# Side-chain variants of a minibinder against a lactoylglutathione lyase family enzyme

A binder for this site must cover nonpolar prolines, valines and aromatic rings that lie among charged side chains and exposed backbone, while compensating any polar group that it strips of water. The target was a catechol 2,3-dioxygenase-like enzyme of the lactoylglutathione lyase family, from Actinomycetota, and the binder was a 93-residue minibinder.

Target sequence: MDIASVPIRLARPTRDLEAARRFWVEGLGLDVLWESGADAEGGHALLMVGASGARWHLELVHDPDAHAASRPSPEDLLVLYLGVEIEPEVVERLVTCGGTRVASPNPYWQRWGVTVEDPDGYRLVLSHRSWE

Starting binder sequence: GKYTLDYEYYLYDKDGNELDEDEIEELKEEALENGDYDGAFDKELFSESLEAFVEEYEDMDKDDLKEKMEEQFQEVFNSEDFKFVLKVDLEEN

Computed backbone of the complex, before any changes:
């Protein structure tokens, strides 16, 4: 097994799939990689979003009961190391698309990033630093 | 919240001289002009970070919280261009 080369999926419940779509696709600019409705027997509607060629993607599962039972922690972060200046227009678009800019309780991310909560309270950090 | 936060911070240049507010702003402007985002000190961003930290850890003992804040913020806000020192005072509401 070569763990360094495997693709990564991050899966999260959402209470409102259209609100989540607005934030992640229209706000952040991710692509829809796959989606399905809930009309399948016993299934949950879901949306998979990511970027072409990336080895990671986000799966949003419509499950309001699971979302209500979860408590997203301010310490649970999805960090994007941009390696360049964070354009104010990107942050403004995330907020327009249903996000909420918040101060990080972690001084590292407050100093070297911008933290935005998605409509379900999960935290996205955009950092001008790189990881290389 | 549980605490009222008061604080003092000090920045010193590479030679150990304390920077005043105008010098801090000049250092920030120079760093940003050169694309050195890690060398810039933004006091509003710093202030927001302190408030968020206190809110997140408000259940902690006052003296322990003060010590944790001073240690962690000094570690994070130091840079190659300046030394950062923080003194925190917390009062229970």
């Amino acid at each position: 097994m070569d763990i360094a080369s495997v693709p990564i999926r991050l899966a999260r419940p959402t209470r409102d799939l259209e609100a989540a779509r607005r934030f992640w696709v229209e706000g952040l600019g991710l692509d829809v990689l796959w989606e399905s409705g809930a009309d399948a027997e016993g299934g949950h509607a879901l949306l998979m979003v990511g970027a072409s060629g990336a080895r990671w993607h986000l799966e949003l599962v419509h499950d309001p009961d699971a979302h209500a039972a979860s408590r997203p922690s301010p310490e649970d972060l999805l960090v994007l190391y941009l390696g360049v200046e964070i354009e104010p227009e990107v942050v403004e678009r995330l907020v327009t698309c249903g996000g909420t800019r918040v101060a990080s309780p972690n001084p590292y991310w407050q100093r070297w990033g911008v933290t935005v909560e998605d409509p379900d309270g999960y935290r996205l950090v955009l950092s001008h630093r790189s990881w290389e | 919240g549980k605490y009222t936060l008061d604080y003092e911070y000090y920045l010193y240049d590479k030679d150990g001289n304390e920077l005043d507010e105008d010098e801090i702003e000049e250092l920030k402007e120079e760093a940003l002009e050169n694309g050195d985002y890690d060398g810039a000190f933004d006091k509003e961003l710093f202030s927001e970070s302190l408030e968020a930290f206190v809110e997140e850890y408000e259940d902690m003992d006052k003296d322990d919280l003060k010590e944790k804040m001073e240690e962690q913020f000094q570690e994070v806000f130091n840079s190659e261009d300046f030394k950062f020192v923080l003194k925190v005072d917390l009062e229970e509401n």

All structures and effects described here were obtained by computation, and none was measured experimentally. Each variant was made from, and compared with, the best design at that point, called the parent. All swaps were in the binder, and target residues are identified as such.

## The loop at D38 and helix 2

The first variant combined D38→L and F77→D. In the parent, loop residue D38 made a backbone hydrogen bond with target R111, a hydrogen bond with target W112 and a salt bridge with target R129. F77, in helix 3, lay against target R111 and shared a backbone hydrogen bond with it. In the prediction, the double change seemed to hurt badly, and no reliable binding pose emerged. Leucine cannot form a salt bridge and aspartate lacks a broad packing surface, so either swap could have been responsible.

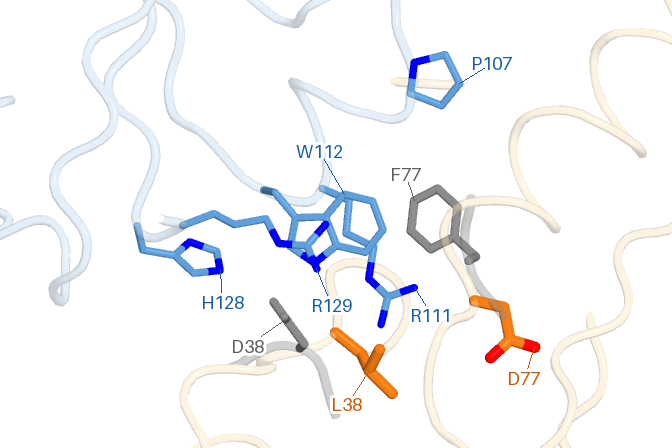
D38→L and F77→D overlaid on the parent's pose, with old side chains in gray, new ones in orange, and target P107, R111, W112, H128 and R129 in blue. Throughout, dashed lines are the polar contacts of just the one model drawn; some don't hold up in repeat predictions, and the text doesn't count them.

L45→P and S49→T were made together in helix 2, where L45 grazed target Q110 and S49 rested against it. Predicted target binding was diminished in this mutant, and its placement was uncertain. Proline may have disturbed the helix, or the added methyl group of threonine may have crowded the interface. The pairing left these possibilities unresolved.

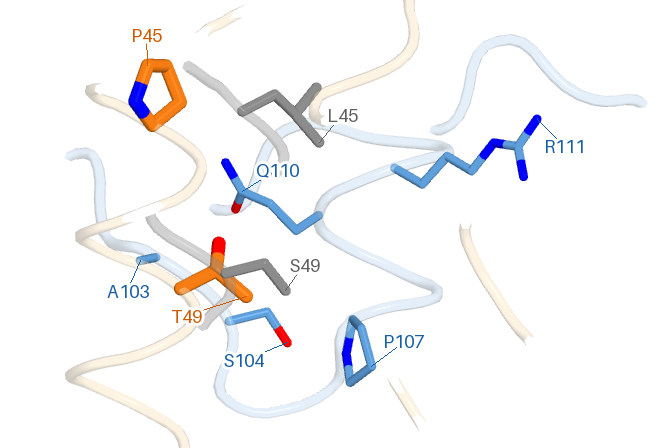
L45→P and S49→T, with target A103, S104, P107, Q110 and R111.

S49→Q changed only the serine beside target Q110. Upon this swap, the complex was predicted to form far less readily. No dependable contacts could be assigned to the glutamine. Because both side chains are polar and neutral, the likeliest explanation was a lack of room for the longer one.

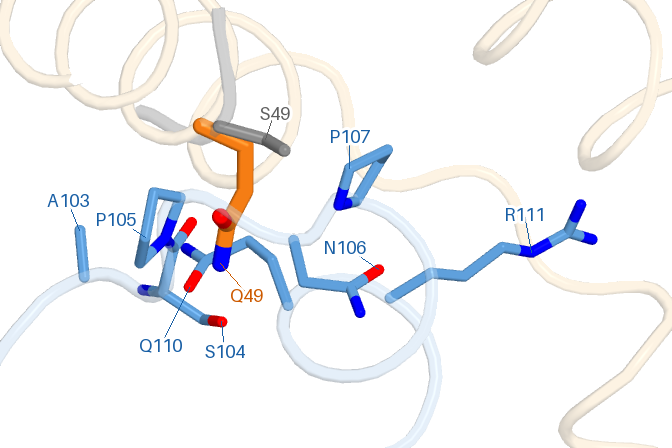
S49→Q overlaid on the parent's pose, with target A103 through P107, Q110 and R111.

## The helical face over target P105 and P107

F73→P replaced a helix 3 ring that lay on target P107. The mutant was expected to bind much less avidly than the parent, and it had no well-defined pose. Aromatic faces pack well against proline rings, and this swap removed such a face along with a backbone NH used in helical hydrogen bonding. Lost packing and helix distortion were both plausible causes.

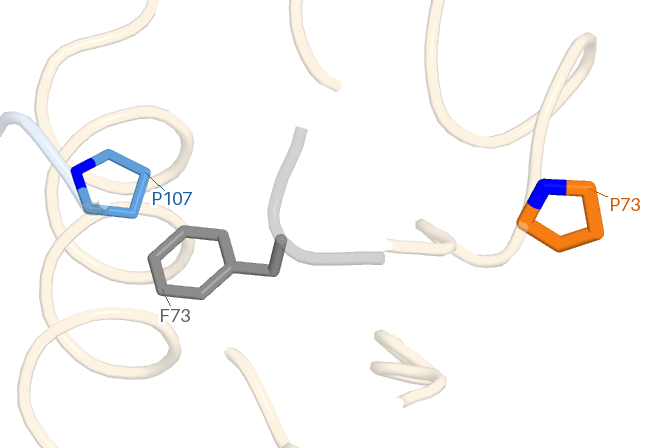
F73→P overlaid on the parent's pose, with target P107.

F53→P altered the phenylalanine of helix 2 that also met target P107. For this swap, the computed binding verdict was strongly unfavorable. The binder could not be placed with confidence. Since proline can bend a helix, the result did not establish how much the aromatic ring itself contributed.

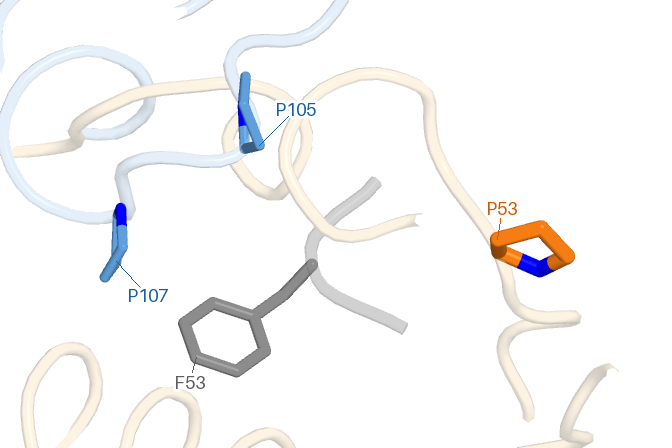
F53→P overlaid on the parent's pose, with target P105 and P107.

V76→M lengthened a helix 3 residue that nestled among target P107, Y108, R111 and W112 and made a backbone hydrogen bond with that arginine. The change appeared to hurt modelled binding severely. No trustworthy pose remained, but the surroundings of the valine suggested a hollow suited to a compact, branched side chain and too shallow for methionine.

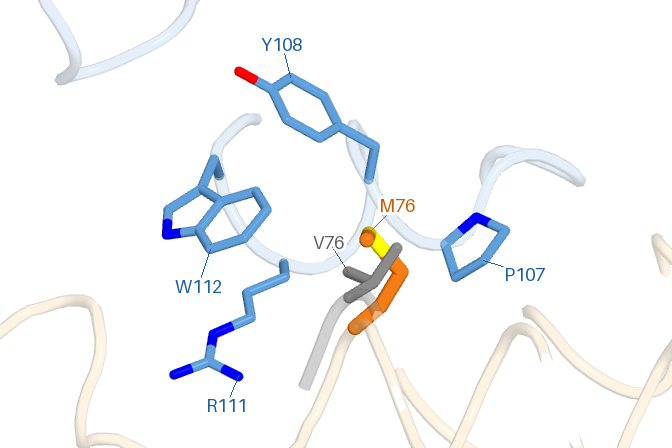
V76→M, with target P107, Y108, R111 and W112.

E56→G removed a helix 2 side chain that touched target P105 and sat near the like charge of target E75. Computed binding was diminished in the mutant, whose pose was unresolved. Any relief of charge repulsion was probably outweighed by lost packing or by the flexibility of glycine, which tends to destabilize helices.

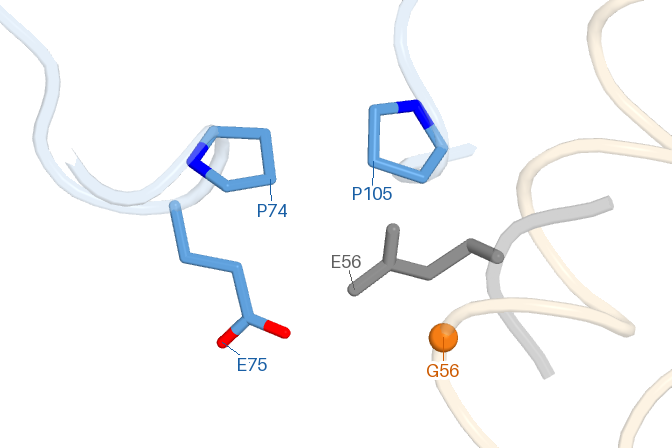
E56→G, with target P74, E75 and P105.

F77→M exchanged the ring lying against target R111 for a flexible nonpolar chain. With this swap, the modelled complex formed less readily, and its geometry was uncertain. Hydrophobicity alone appeared insufficient here, perhaps because a flat aromatic face is a better partner for arginine.

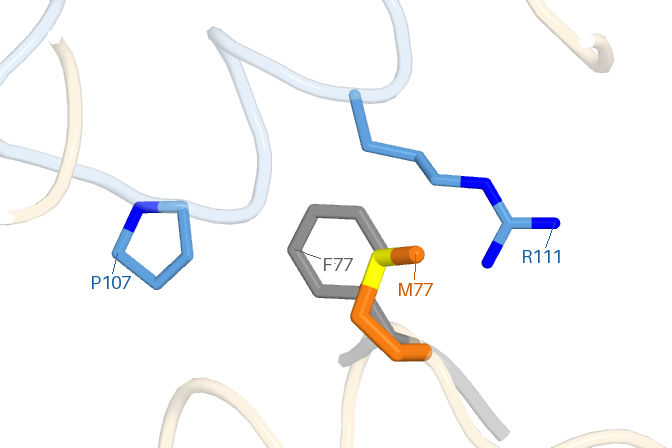
F77→M, with target P107 and R111.

F73→Y added a hydroxyl group to the ring on target P107. This mutant was predicted to bind more avidly than the parent, and it became the new parent. Y73 still lay on the proline, but the binder shifted. L45 now packed against target A103, S49 hydrogen-bonded to the backbone of target S104, and E56 touched target E75. Meanwhile, Y37 left target H128, and D38 lost its backbone hydrogen bond with target R111 and its salt bridge with target R129. The hydroxyl had no identified partner, so the benefit may have come from the reseating of helix 2.

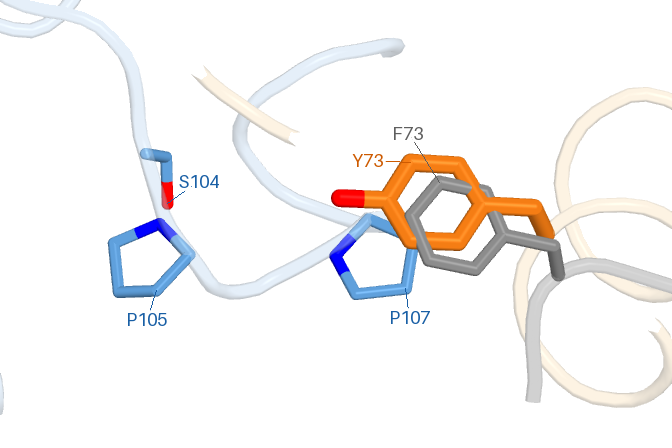
F73→Y, with target S104, P105 and P107.

Y73→M then replaced that tyrosine on target P107. The change seemed to hurt predicted binding greatly, leaving no credible pose. Together with the proline variant, this suggested that position 73 needed an aromatic ring, since methionine is nonpolar and well tolerated in helices yet could not substitute.

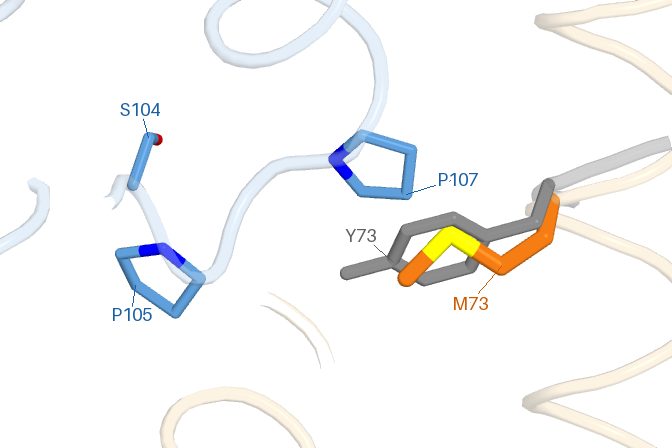
Y73→M, with target S104, P105 and P107.

## Contacts along target A103 to R111

S49→N was paired with Q72→M. S49 hydrogen-bonded to the backbone of target S104 and touched target Q110, whereas Q72, in helix 3, only brushed target P107. Predicted binding was sharply diminished in the double mutant, and its contacts could not be assigned. Crowding by asparagine would agree with the other variants that enlarged position 49, although a contribution from M72 could not be excluded.

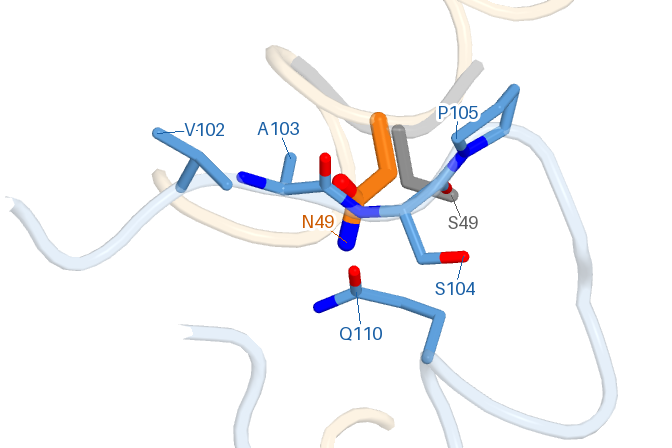
S49→N overlaid on the parent's pose, with target V102 through P105 and Q110.

F77→Q put an amide in place of the ring, which in this parent covered target Q110 and R111, with a backbone hydrogen bond to the latter. Upon the swap, the complex was computed to form less readily. Q77 still touched target R111 but lost the hydrogen bond and the contact with target Q110, while D38 gained packing against the arginine. As with methionine, a narrow, flexible chain apparently could not reproduce the fit of the ring.

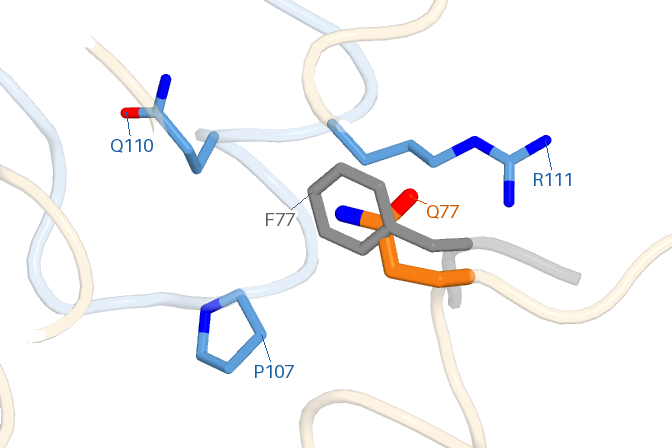
F77→Q, with target P107, Q110 and R111.

Q72→H changed the glutamine at the fringe of target P107. The mutant was expected to bind less avidly than the parent. H72 remained just as marginal, but L45 lost its packing against target A103, and E56 its packing against target E75. The cost therefore seemed indirect, arising from the seating of helix 2, though the local contacts did not explain how.

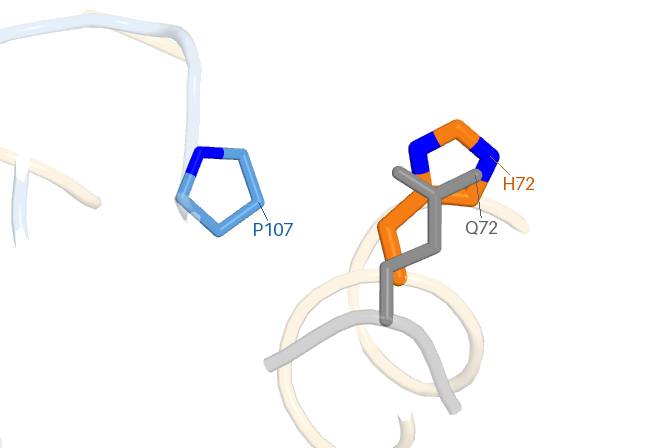
Q72→H, with target P107.

D38→E extended by one methylene group the loop aspartate, which in this parent formed a salt bridge with target R111. Here the predicted binding verdict was about neutral, and the parent was retained. E38 made no persistent contact with the target, while G35 gained a backbone hydrogen bond with target H128. Either that bond offset the loss, or the salt bridge had contributed little.

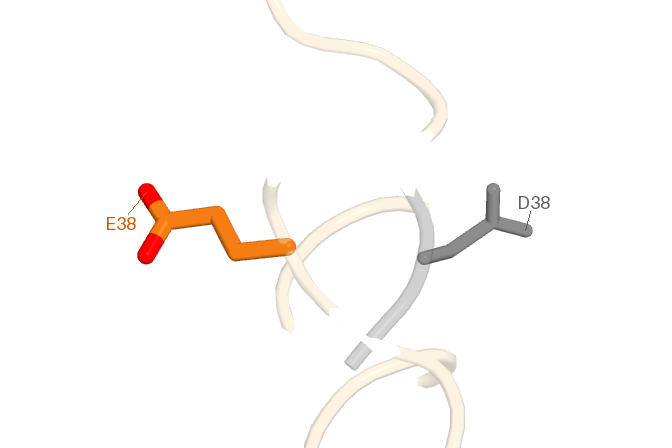
D38→E, with the parent overlaid on the variant's pose and no target residue near enough to be drawn.

E48→R and Y73→R placed arginines in helices 2 and 3. E48 had made only glancing contact with target A103, and Y73 had rested on target P107. The combined change seemed to hurt computed binding heavily, and no reliable pose was obtained. Loss of the ring at position 73 was consistent with earlier variants, but the charge reversal at position 48, facing a site with several arginines, may also have mattered.

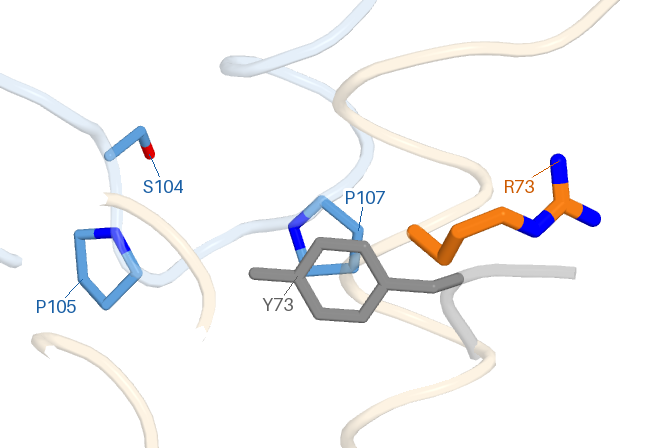
Y73→R overlaid on the parent's pose, with target S104, P105 and P107.

## Helix 2 at A52 and the loop at Y37

A52→Q introduced a longer, polar side chain where alanine touched target P105. Upon this swap, the complex was predicted to form more readily, and the variant became the parent, carrying Y73 with it. Q52 kept the proline contact and added hydrogen bonds to the backbone of target A103 and to target R123. Elsewhere, Y37 gained a hydrogen bond to the backbone of target I86. Glutamine probably suited the position because its methylene groups preserved packing while its amide, both a donor and an acceptor, reached polar groups inaccessible to alanine.

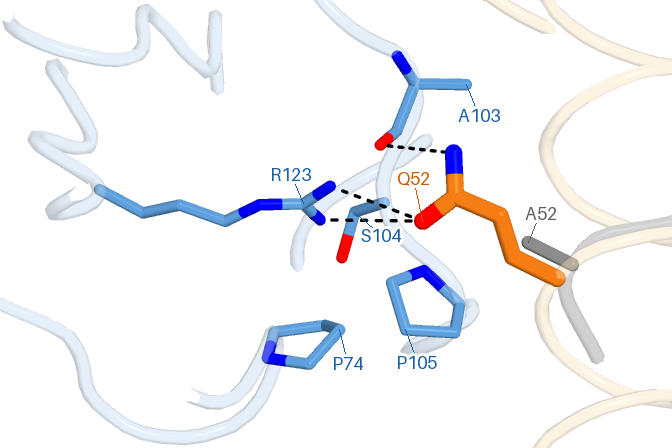
A52→Q, with target P74, A103, S104, P105 and R123.

D36→Y and Y37→W changed adjacent loop residues. D36 had scarcely reached target H128, while Y37 lay against target I86, P88 and V114 and hydrogen-bonded to the backbone of that isoleucine. Predicted target binding was enhanced in this mutant, and both swaps were kept. Y36 packed against target W112 and H128. W37 occupied a different patch from the tyrosine, contacting target R101, G113 and V114 and hydrogen-bonding to the backbone of target Q110 and G113. The larger rings probably let the loop cover more surface while satisfying backbone polar groups, but neither swap could be credited separately.

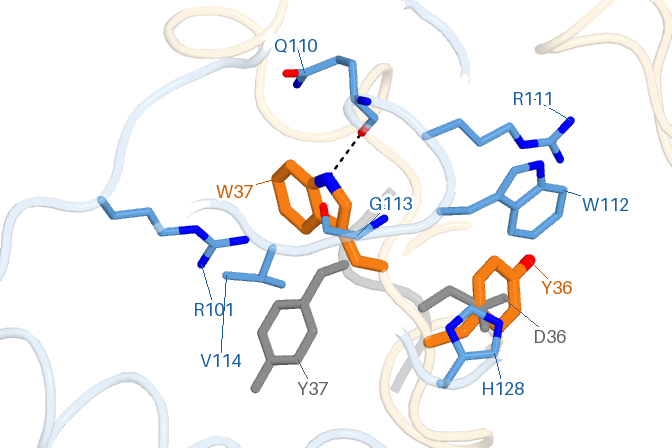
D36→Y and Y37→W, with target R101, Q110 through V114, and H128.

## The whole interface

The best design overall carried D36→Y, Y37→W, A52→Q and F73→Y. It ranked far above the start in predicted binding, and its interface was modelled with confidence.

Final binder sequence: GKYTLDYEYYLYDKDGNELDEDEIEELKEEALENGYWDGAFDKELFSESLEQFVEEYEDMDKDDLKEKMEEQYQEVFNSEDFKFVLKVDLEEN

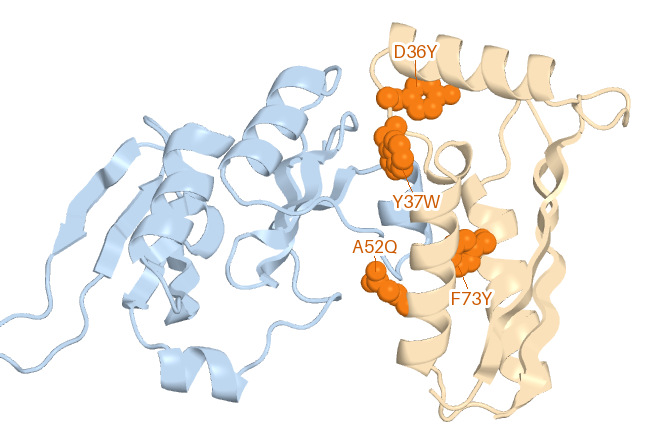
The final complex, with the target in pale blue, the binder in pale orange and the side chains that differ from the start as orange spheres.

The predictions favored a nonpolar helical face fitted around target P107 and R111. F53 and an aromatic residue at position 73, preferably tyrosine, covered the proline. Compact V76 sat among target P107, Y108 and R111, and phenylalanine at position 77 suited target Q110 and R111 better than methionine or glutamine did. Backbone hydrogen bonds also tied binder residues 76 to 78 to that arginine.

Around this core, the predictions favored side chains sized to reach the target's backbone: a small serine at position 49 and a longer glutamine at position 52. In the loop they favored Y36 and W37 as a pair, while position 38 accepted either acidic residue. They disfavored variants with proline or glycine in the contacting helices, larger side chains at position 49, methionine at position 76, histidine at position 72, or no aromatic ring at position 73 or 77.